# Reading a minibinder's interface with leucine-responsive regulatory protein

The surface we are looking at is an exposed β-strand, with a helix and short loops beside it. It belongs to leucine-responsive regulatory protein, a transcription regulator from Pseudomonadota, and an 81-residue minibinder was modelled against it.

Here is the target: MSRKLEDLDRIDRQILRILQHAGRLPNVELARRVNLSPTPCLERVKRLEREGFIKEYVALLDPLKVHAGLVVYIQVSLTDTATEALEAFNKHLSSLEEVQECHMVAGGFDYLIKIRIKDMLGYRQFLGEKLASVPGVRETHTYVVIEEVKTDTSVAIPEPEPKSGKR

And here is the starting binder: GVRVTIVPLPRGYARVRIEMPNGSSATVRLPKRDLDDDPELVARFAALRDKGPRAMDLYLEITGELLEQGKILDLEITLVN

Co-folded model of the target and the binder:
Amino acid sequence: MSRKLEDLDRIDRQILRILQHAGRLPNVELARRVNLSPTPCLERVKRLEREGFIKEYVALLDPLKVHAGLVVYIQVSLTDTATEALEAFNKHLSSLEEVQECHMVAGGFDYLIKIRIKDMLGYRQFLGEKLASVPGVRETHTYVVIEEVKTDTSVAIPEPEPKSGKR
Amino acid sequence: GVRVTIVPLPRGYARVRIEMPNGSSATVRLPKRDLDDDPELVARFAALRDKGPRAMDLYLEITGELLEQGKILDLEITLVN
Repeated sequence: MSRKLEDLDRIDRQILRILQHAGRLPNVELARRVNLSPTPCLERVKRLEREGFIKEYVALLDPLKVHAGLVVYIQVSLTDTATEALEAFNKHLSSLEEVQECHMVAGGFDYLIKIRIKDMLGYRQFLGEKLASVPGVRETHTYVVIEEVKTDTSVAIPEPEPKSGKR
Repeated sequence: GVRVTIVPLPRGYARVRIEMPNGSSATVRLPKRDLDDDPELVARFAALRDKGPRAMDLYLEITGELLEQGKILDLEITLVN
């Protein structure tokens, strides 16, 4: 059962803003921040989860502590961009644990991929064993990330539109 | 063959580029002082001209070391199948 953003009031939206930065925040504290008692606050959270505005809760890891501190972006050009080739490539990339993001793009190349690995040796192994070995990969361009300046998972949530008589 | 070029850039930087016969290439930018103060590093890059198919792997090894030392402004790699 899917609902539109327009159905969310100011309190619903504030709950979403808070939770996307503090998913383990106790319900009592969340309720305090949005000026509700705990029961109606929990009811709103459960509804937001049921309606799919909140997809899941996850832990964010420090990549350095798990030896995944090197980030690279790879532009991939395929020799054949027919529908079947694209679908096969998508399925393959979706299965790879090193691949954090894979985007089919419009432009001078076909895919933009973000991977996390330990070091340049890991990059070479990934490329040779899991990417360049895929039939149809014509060319790759890699940009090594020197510094991750901002990696925010949050999305901006607009305020509700004013009702009739808007000013 | 394998071409390796070292070019000074404005504001005290330098570019080291490798070009492989198959069209693969890579470019690293780093402070020029790091090359000027390390003639062994310059020699390692220049020696890649004689390494044949292994030259790109060795280039990436050298630049990986520089990356770990925090010496690199950027590193771009183009690989052609």

All structures and outcomes were computed rather than measured, with each sequence change judged from its predicted interface.

The binder's fourth strand paired with the target's strand through backbone hydrogen bonds from Leu75, Ile77, Leu79 and Asn81. Its third helix lay against target Met120 and Arg124. Each candidate was built on the best design so far, which I'll call the baseline.

## Leu73 to Phe, Ile77 to Val

If Leu73 became Phe and Ile77 became Val, the prediction ran, binding would be compromised. Position 73 only grazed target Ile146 either way. Valine kept the backbone pairing but lost isoleucine's packing against target Tyr123 and Thr142, so the missing methyl group may have mattered. Binder Asp57 also lost its salt bridge to target Arg124.

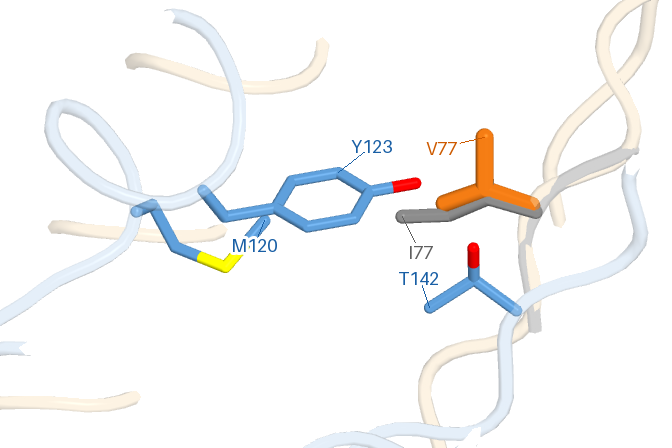
Ile77 to Val, with the old side chain gray, the new one orange, and target Met120, Tyr123 and Thr142 blue. Here and below, any dashes link polar atoms that lie close in one sampled model; only those that persist from model to model count as bonds in the text.

## Asp57 to Gln, Glu76 to Val

As for Asp57 to Gln with Glu76 to Val, predicted binding ended up about the same, and the baseline stayed. Glutamine gave up the salt bridge to target Arg124, while valine still rested against target Tyr143. Binder Leu67 picked up target Leu70, perhaps compensating.

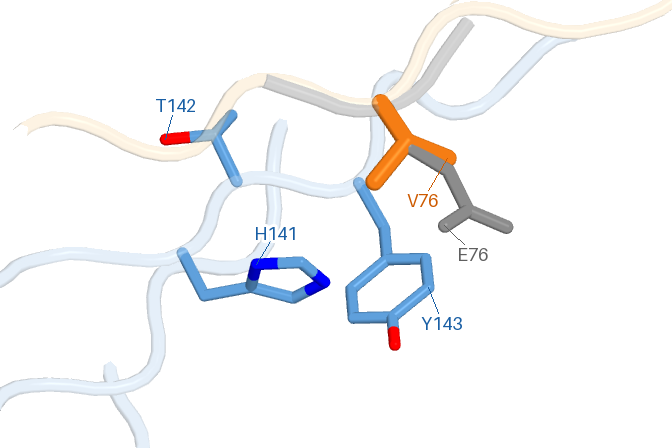
Glu76 to Val, beside target His141, Thr142 and Tyr143.

## Leu75 to Arg, Leu79 to Tyr

Changing Leu75 to Arg and Leu79 to Tyr seemed to hurt modelled binding badly. The leucines had covered target Met120, Val144 and Leu127, and the candidate could not be placed reliably. A charge on that greasy surface was one plausible cause, and tyrosine's bulk another.

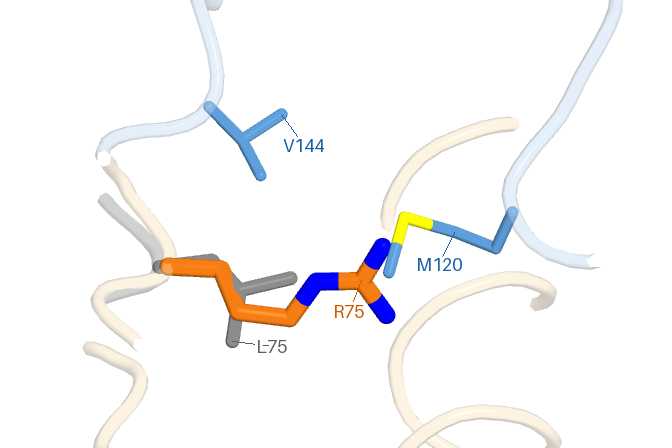
Leu75 to Arg, laid onto the baseline's pose, with target Met120 and Val144.

## Ile77 to Arg, Val80 to Ile

With Ile77 to Arg and Val80 to Ile, binding was expected to be severely compromised. No trustworthy arrangement emerged, so I can only infer that arginine was too long and polar for isoleucine's place against target Tyr123.

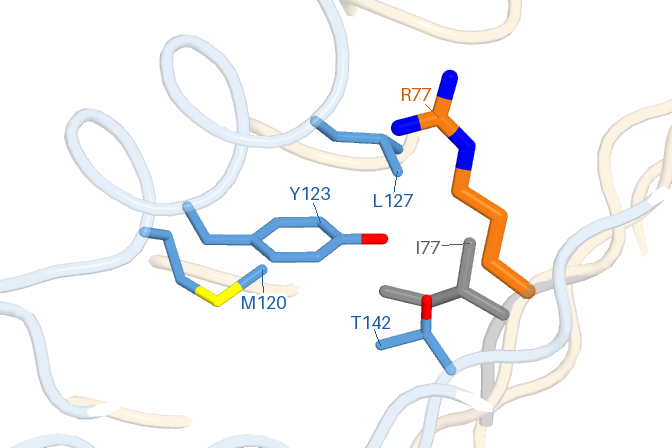
Ile77 to Arg, among target Met120, Tyr123, Leu127 and Thr142.

## Glu61 to Asp, Leu79 to His

As for Glu61 to Asp with Leu79 to His, predicted binding came out far better, and both entered the baseline. Glu61 had lacked a steady partner, whereas the shorter aspartate formed a salt bridge with target Arg124. Histidine kept leucine's contacts with target Leu127 and Thr140 and also reached Ala132, suggesting that a flat, polar ring suited this corner between helix and loop. Binder Thr78 stopped packing against target Glu139. Either mutation could have supplied the gain.

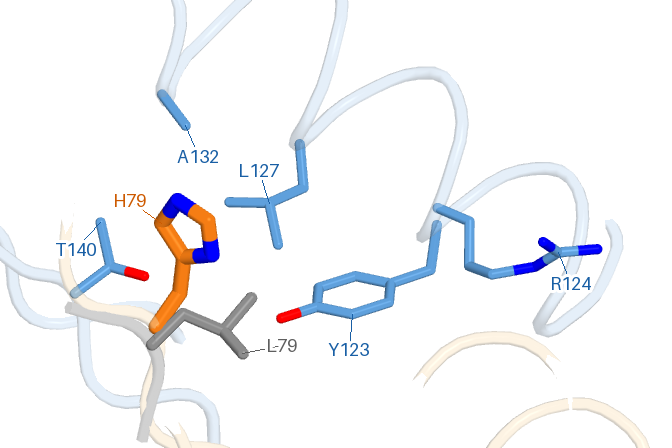
Leu79 to His, with target Tyr123, Arg124, Leu127, Ala132 and Thr140.

## Ile77 to Ala, Val80 to Asp

Ile77 to Ala with Val80 to Asp appeared to do great harm to computed binding. The complex was too uncertain to read. Alanine presumably left a gap by target Tyr123, and aspartate may have repelled target Glu139, which valine had brushed.

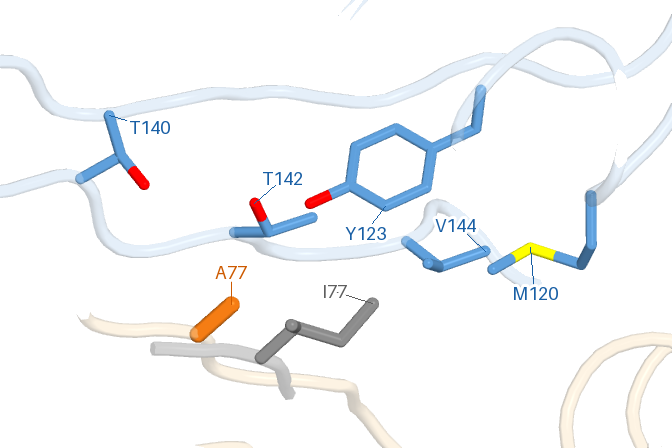
Ile77 to Ala, with target Met120, Tyr123, Thr140, Thr142 and Val144.

## Asp61 to Glu, Val80 to Ile

Taking Asp61 to Glu and Val80 to Ile was predicted to leave binding essentially untouched, and neither was kept. The salt bridge from position 61 to target Arg124 went, while isoleucine settled against target Glu139. Either these effects cancelled, or His79 had provided most of the earlier gain.

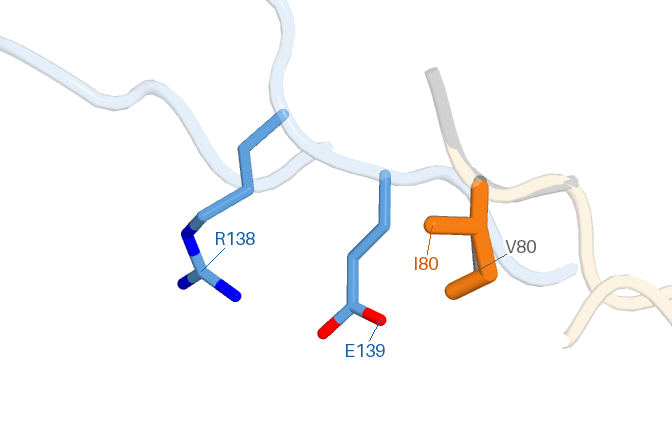
Val80 to Ile, beside target Arg138 and Glu139.

## Leu75 to Val, His79 to Asn

With Leu75 to Val and His79 to Asn, the candidate ended up with weaker predicted binding. Backbone pairing survived, but valine no longer reached target Met120, and asparagine lost target Ala132. Both smaller side chains apparently covered too little surface, although binder Thr78 regained target Glu139.

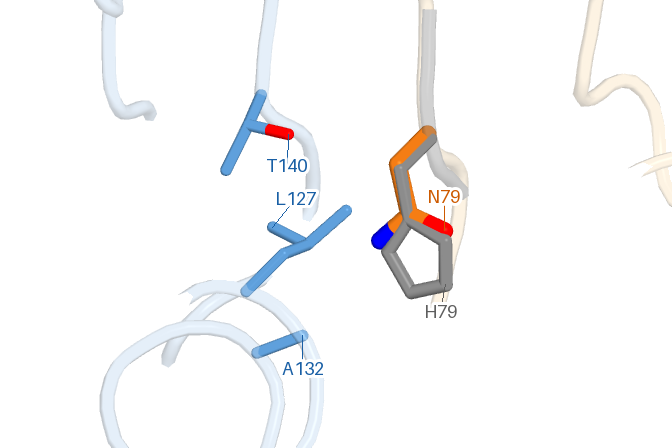
His79 to Asn, near target Leu127, Ala132 and Thr140.

## Leu60 to Trp, Leu73 to Met

The Leu60 to Trp and Leu73 to Met mutations seemed to hurt modelled binding. Tryptophan kept target Met120 and Arg124 and added Tyr123, binder Asp57 gained a backbone hydrogen bond to that arginine, and position 73 remained peripheral. These added contacts did not explain the decline.

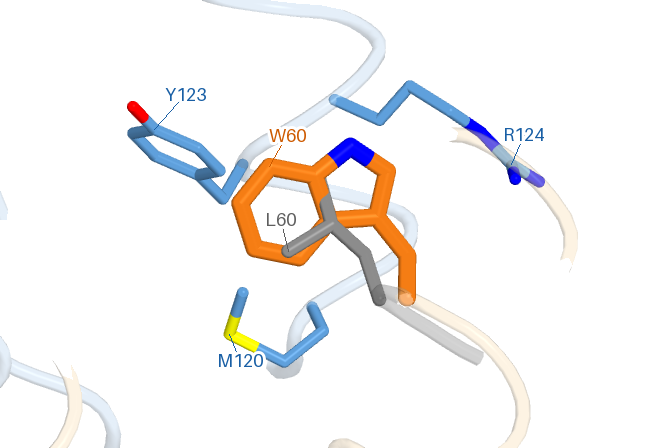
Leu60 to Trp, against target Met120, Tyr123 and Arg124.

## Leu60 to Arg, Leu75 to Phe

If Leu60 went to Arg and Leu75 to Phe, binding was expected to suffer greatly. Phenylalanine preserved leucine's contacts, but Arg60 merely skimmed the target helix, and binder Ile77 lost its packing against target Thr142. I suspect the exchange of a hydrophobic side chain for a positive charge beside target Arg124.

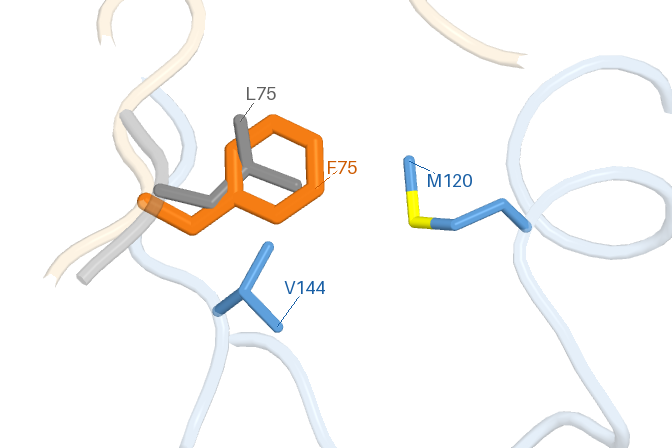
Leu75 to Phe, with target Met120 and Val144.

## Gly52 to Asp, Leu73 to Arg

As for Gly52 to Asp with Leu73 to Arg, computed binding stayed about level, and the baseline stood. Loop position 52 had no lasting target contact, and position 73 still only brushed target Ile146. Charges were probably tolerated because both lay at the margins.

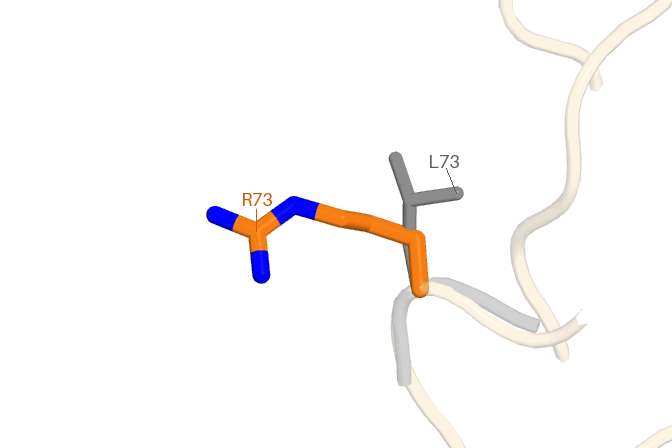
Leu73 to Arg, with no target residue near enough to draw.

## Asp61 to Asn, Ile72 to His

Changing Asp61 to Asn and Ile72 to His seemed to weaken predicted binding. A hydrogen bond replaced the salt bridge to target Arg124, and loop position 72 let go of target Ile146. Since losing that bridge had been tolerated before, the histidine may have contributed.

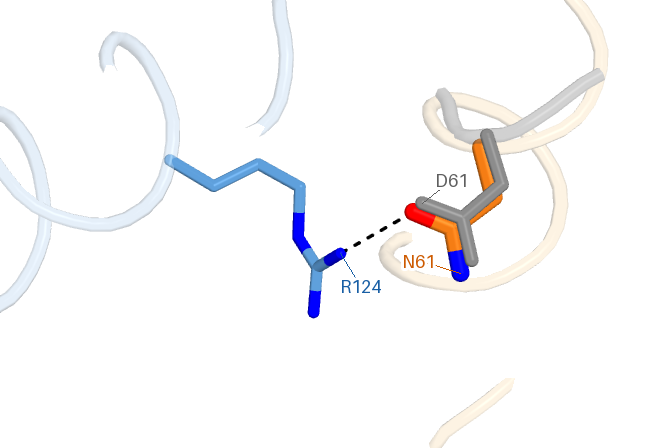
Asp61 to Asn, facing target Arg124.

## Arg54 to Ser, Asp74 to Met

If Arg54 went to Ser and Asp74 to Met, binding was predicted to remain much the same, so neither was carried forward. Serine removed a positive charge near target Arg124, suggesting that any repulsion had been mild. Methionine, like aspartate, hardly met target Ile146.

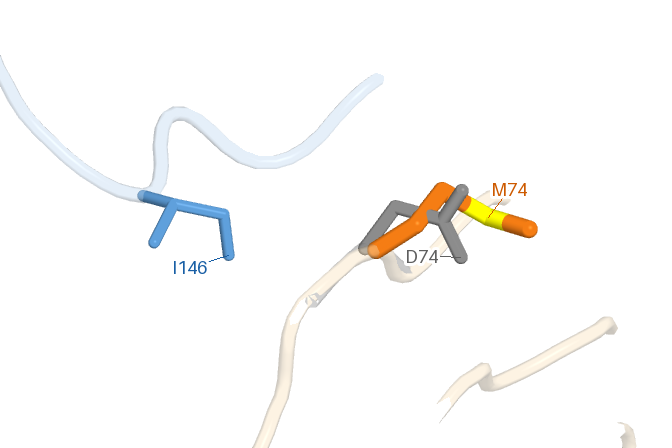
Asp74 to Met, near target Ile146.

## Leu75 to Val, Glu76 to Pro

As for Leu75 to Val with Glu76 to Pro, modelled binding ended up far worse. Valine again lost target Met120, and this time also its backbone hydrogen bond to target Val144. Proline still touched target Tyr143, but its ring restricts the backbone and probably distorted the strand, since Val75 had kept that bond without it.

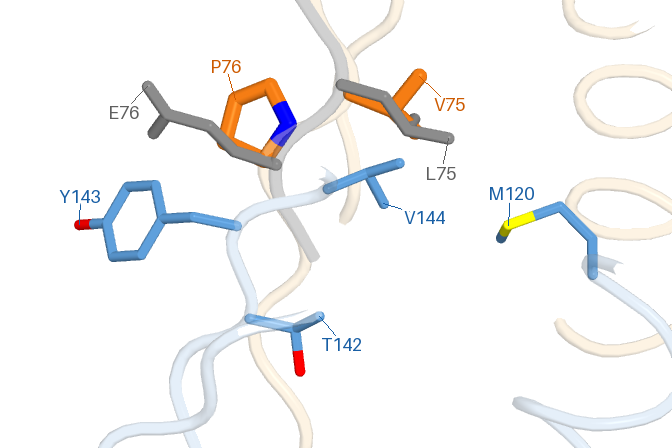
Leu75 to Val and Glu76 to Pro, with target Met120, Thr142, Tyr143 and Val144.

## Glu68 to Tyr, Val80 to Arg

Glu68 to Tyr with Val80 to Arg appeared to hurt computed binding. Tyrosine removed a negative charge near target Asp119 without finding a partner, and arginine made a salt bridge with target Glu139. Both looked electrostatically sensible, so the contacts left this result unexplained.

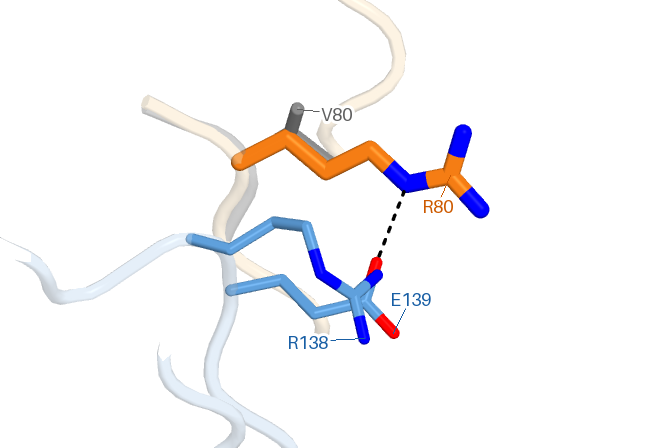
Val80 to Arg, beside target Arg138 and Glu139.

## Ile72 to Val, Asp74 to Ser

With Ile72 to Val and Asp74 to Ser, binding was expected to improve, and both joined the baseline. Valine touched target Ile146 more lightly than isoleucine had, while position 74 grazed it as before. The contacts offered no clear reason, though serine generally suits a strand better than aspartate does.

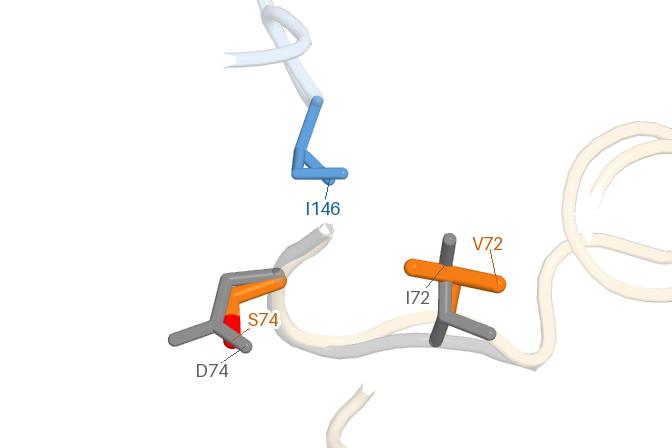
Ile72 to Val and Asp74 to Ser, near target Ile146.

## Asp61 to Glu, His79 to Leu

As for Asp61 to Glu with His79 to Leu, predicted binding came out worse. This reversal removed position 61's salt bridge to target Arg124 and position 79's contact with target Ala132. Glu61 had been tolerated alongside Ile80, which pointed toward histidine as the more important residue, though it was never changed alone.

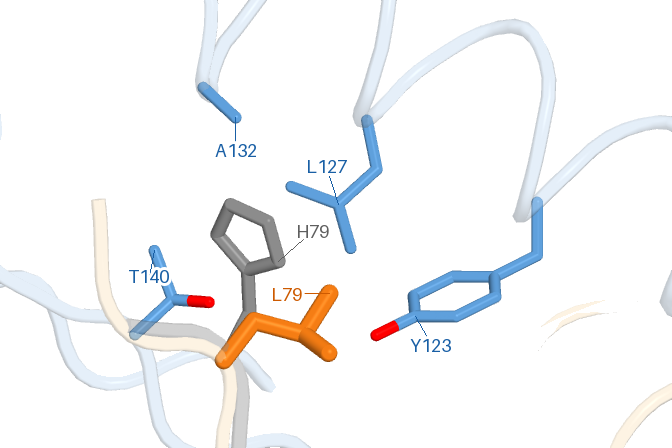
His79 to Leu, with target Tyr123, Leu127, Ala132 and Thr140.

## What this target wants from a binder

The best design carried Glu61 to Asp, Ile72 to Val, Asp74 to Ser and Leu79 to His. Its interface was confidently modelled, and its predicted binding was far better than the start's.

Here is its sequence: GVRVTIVPLPRGYARVRIEMPNGSSATVRLPKRDLDDDPELVARFAALRDKGPRAMDLYLDITGELLEQGKVLSLEITHVN

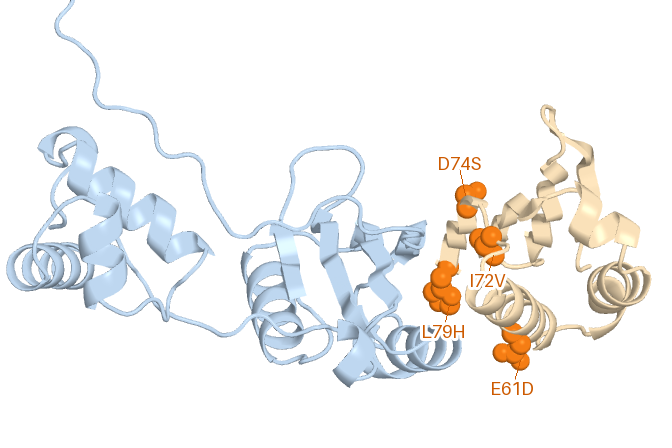
The whole complex, with the target pale blue, the binder pale orange, and side chains differing from the start as orange spheres.

So what should you take away, remembering that mutations always came in pairs? The predictions favored a binder strand paired along target Arg138 to Val144, ending with Asn81 hydrogen-bonded to the target's loop backbone. They favored medium-sized hydrophobic side chains at binder positions 60, 75 and 77, covering target Met120, Tyr123 and Val144. They also favored histidine at 79, against target Leu127 and Ala132. Binder Asp57 and Asp61 complemented target Arg124, though neither salt bridge looked indispensable.

Marginal binder positions such as 52, 54 and 74 allowed more freedom. The predictions went against candidates that put arginine in the hydrophobic center, shrank Leu75 or Ile77, enlarged Leu60 to Trp, or placed proline in the pairing strand.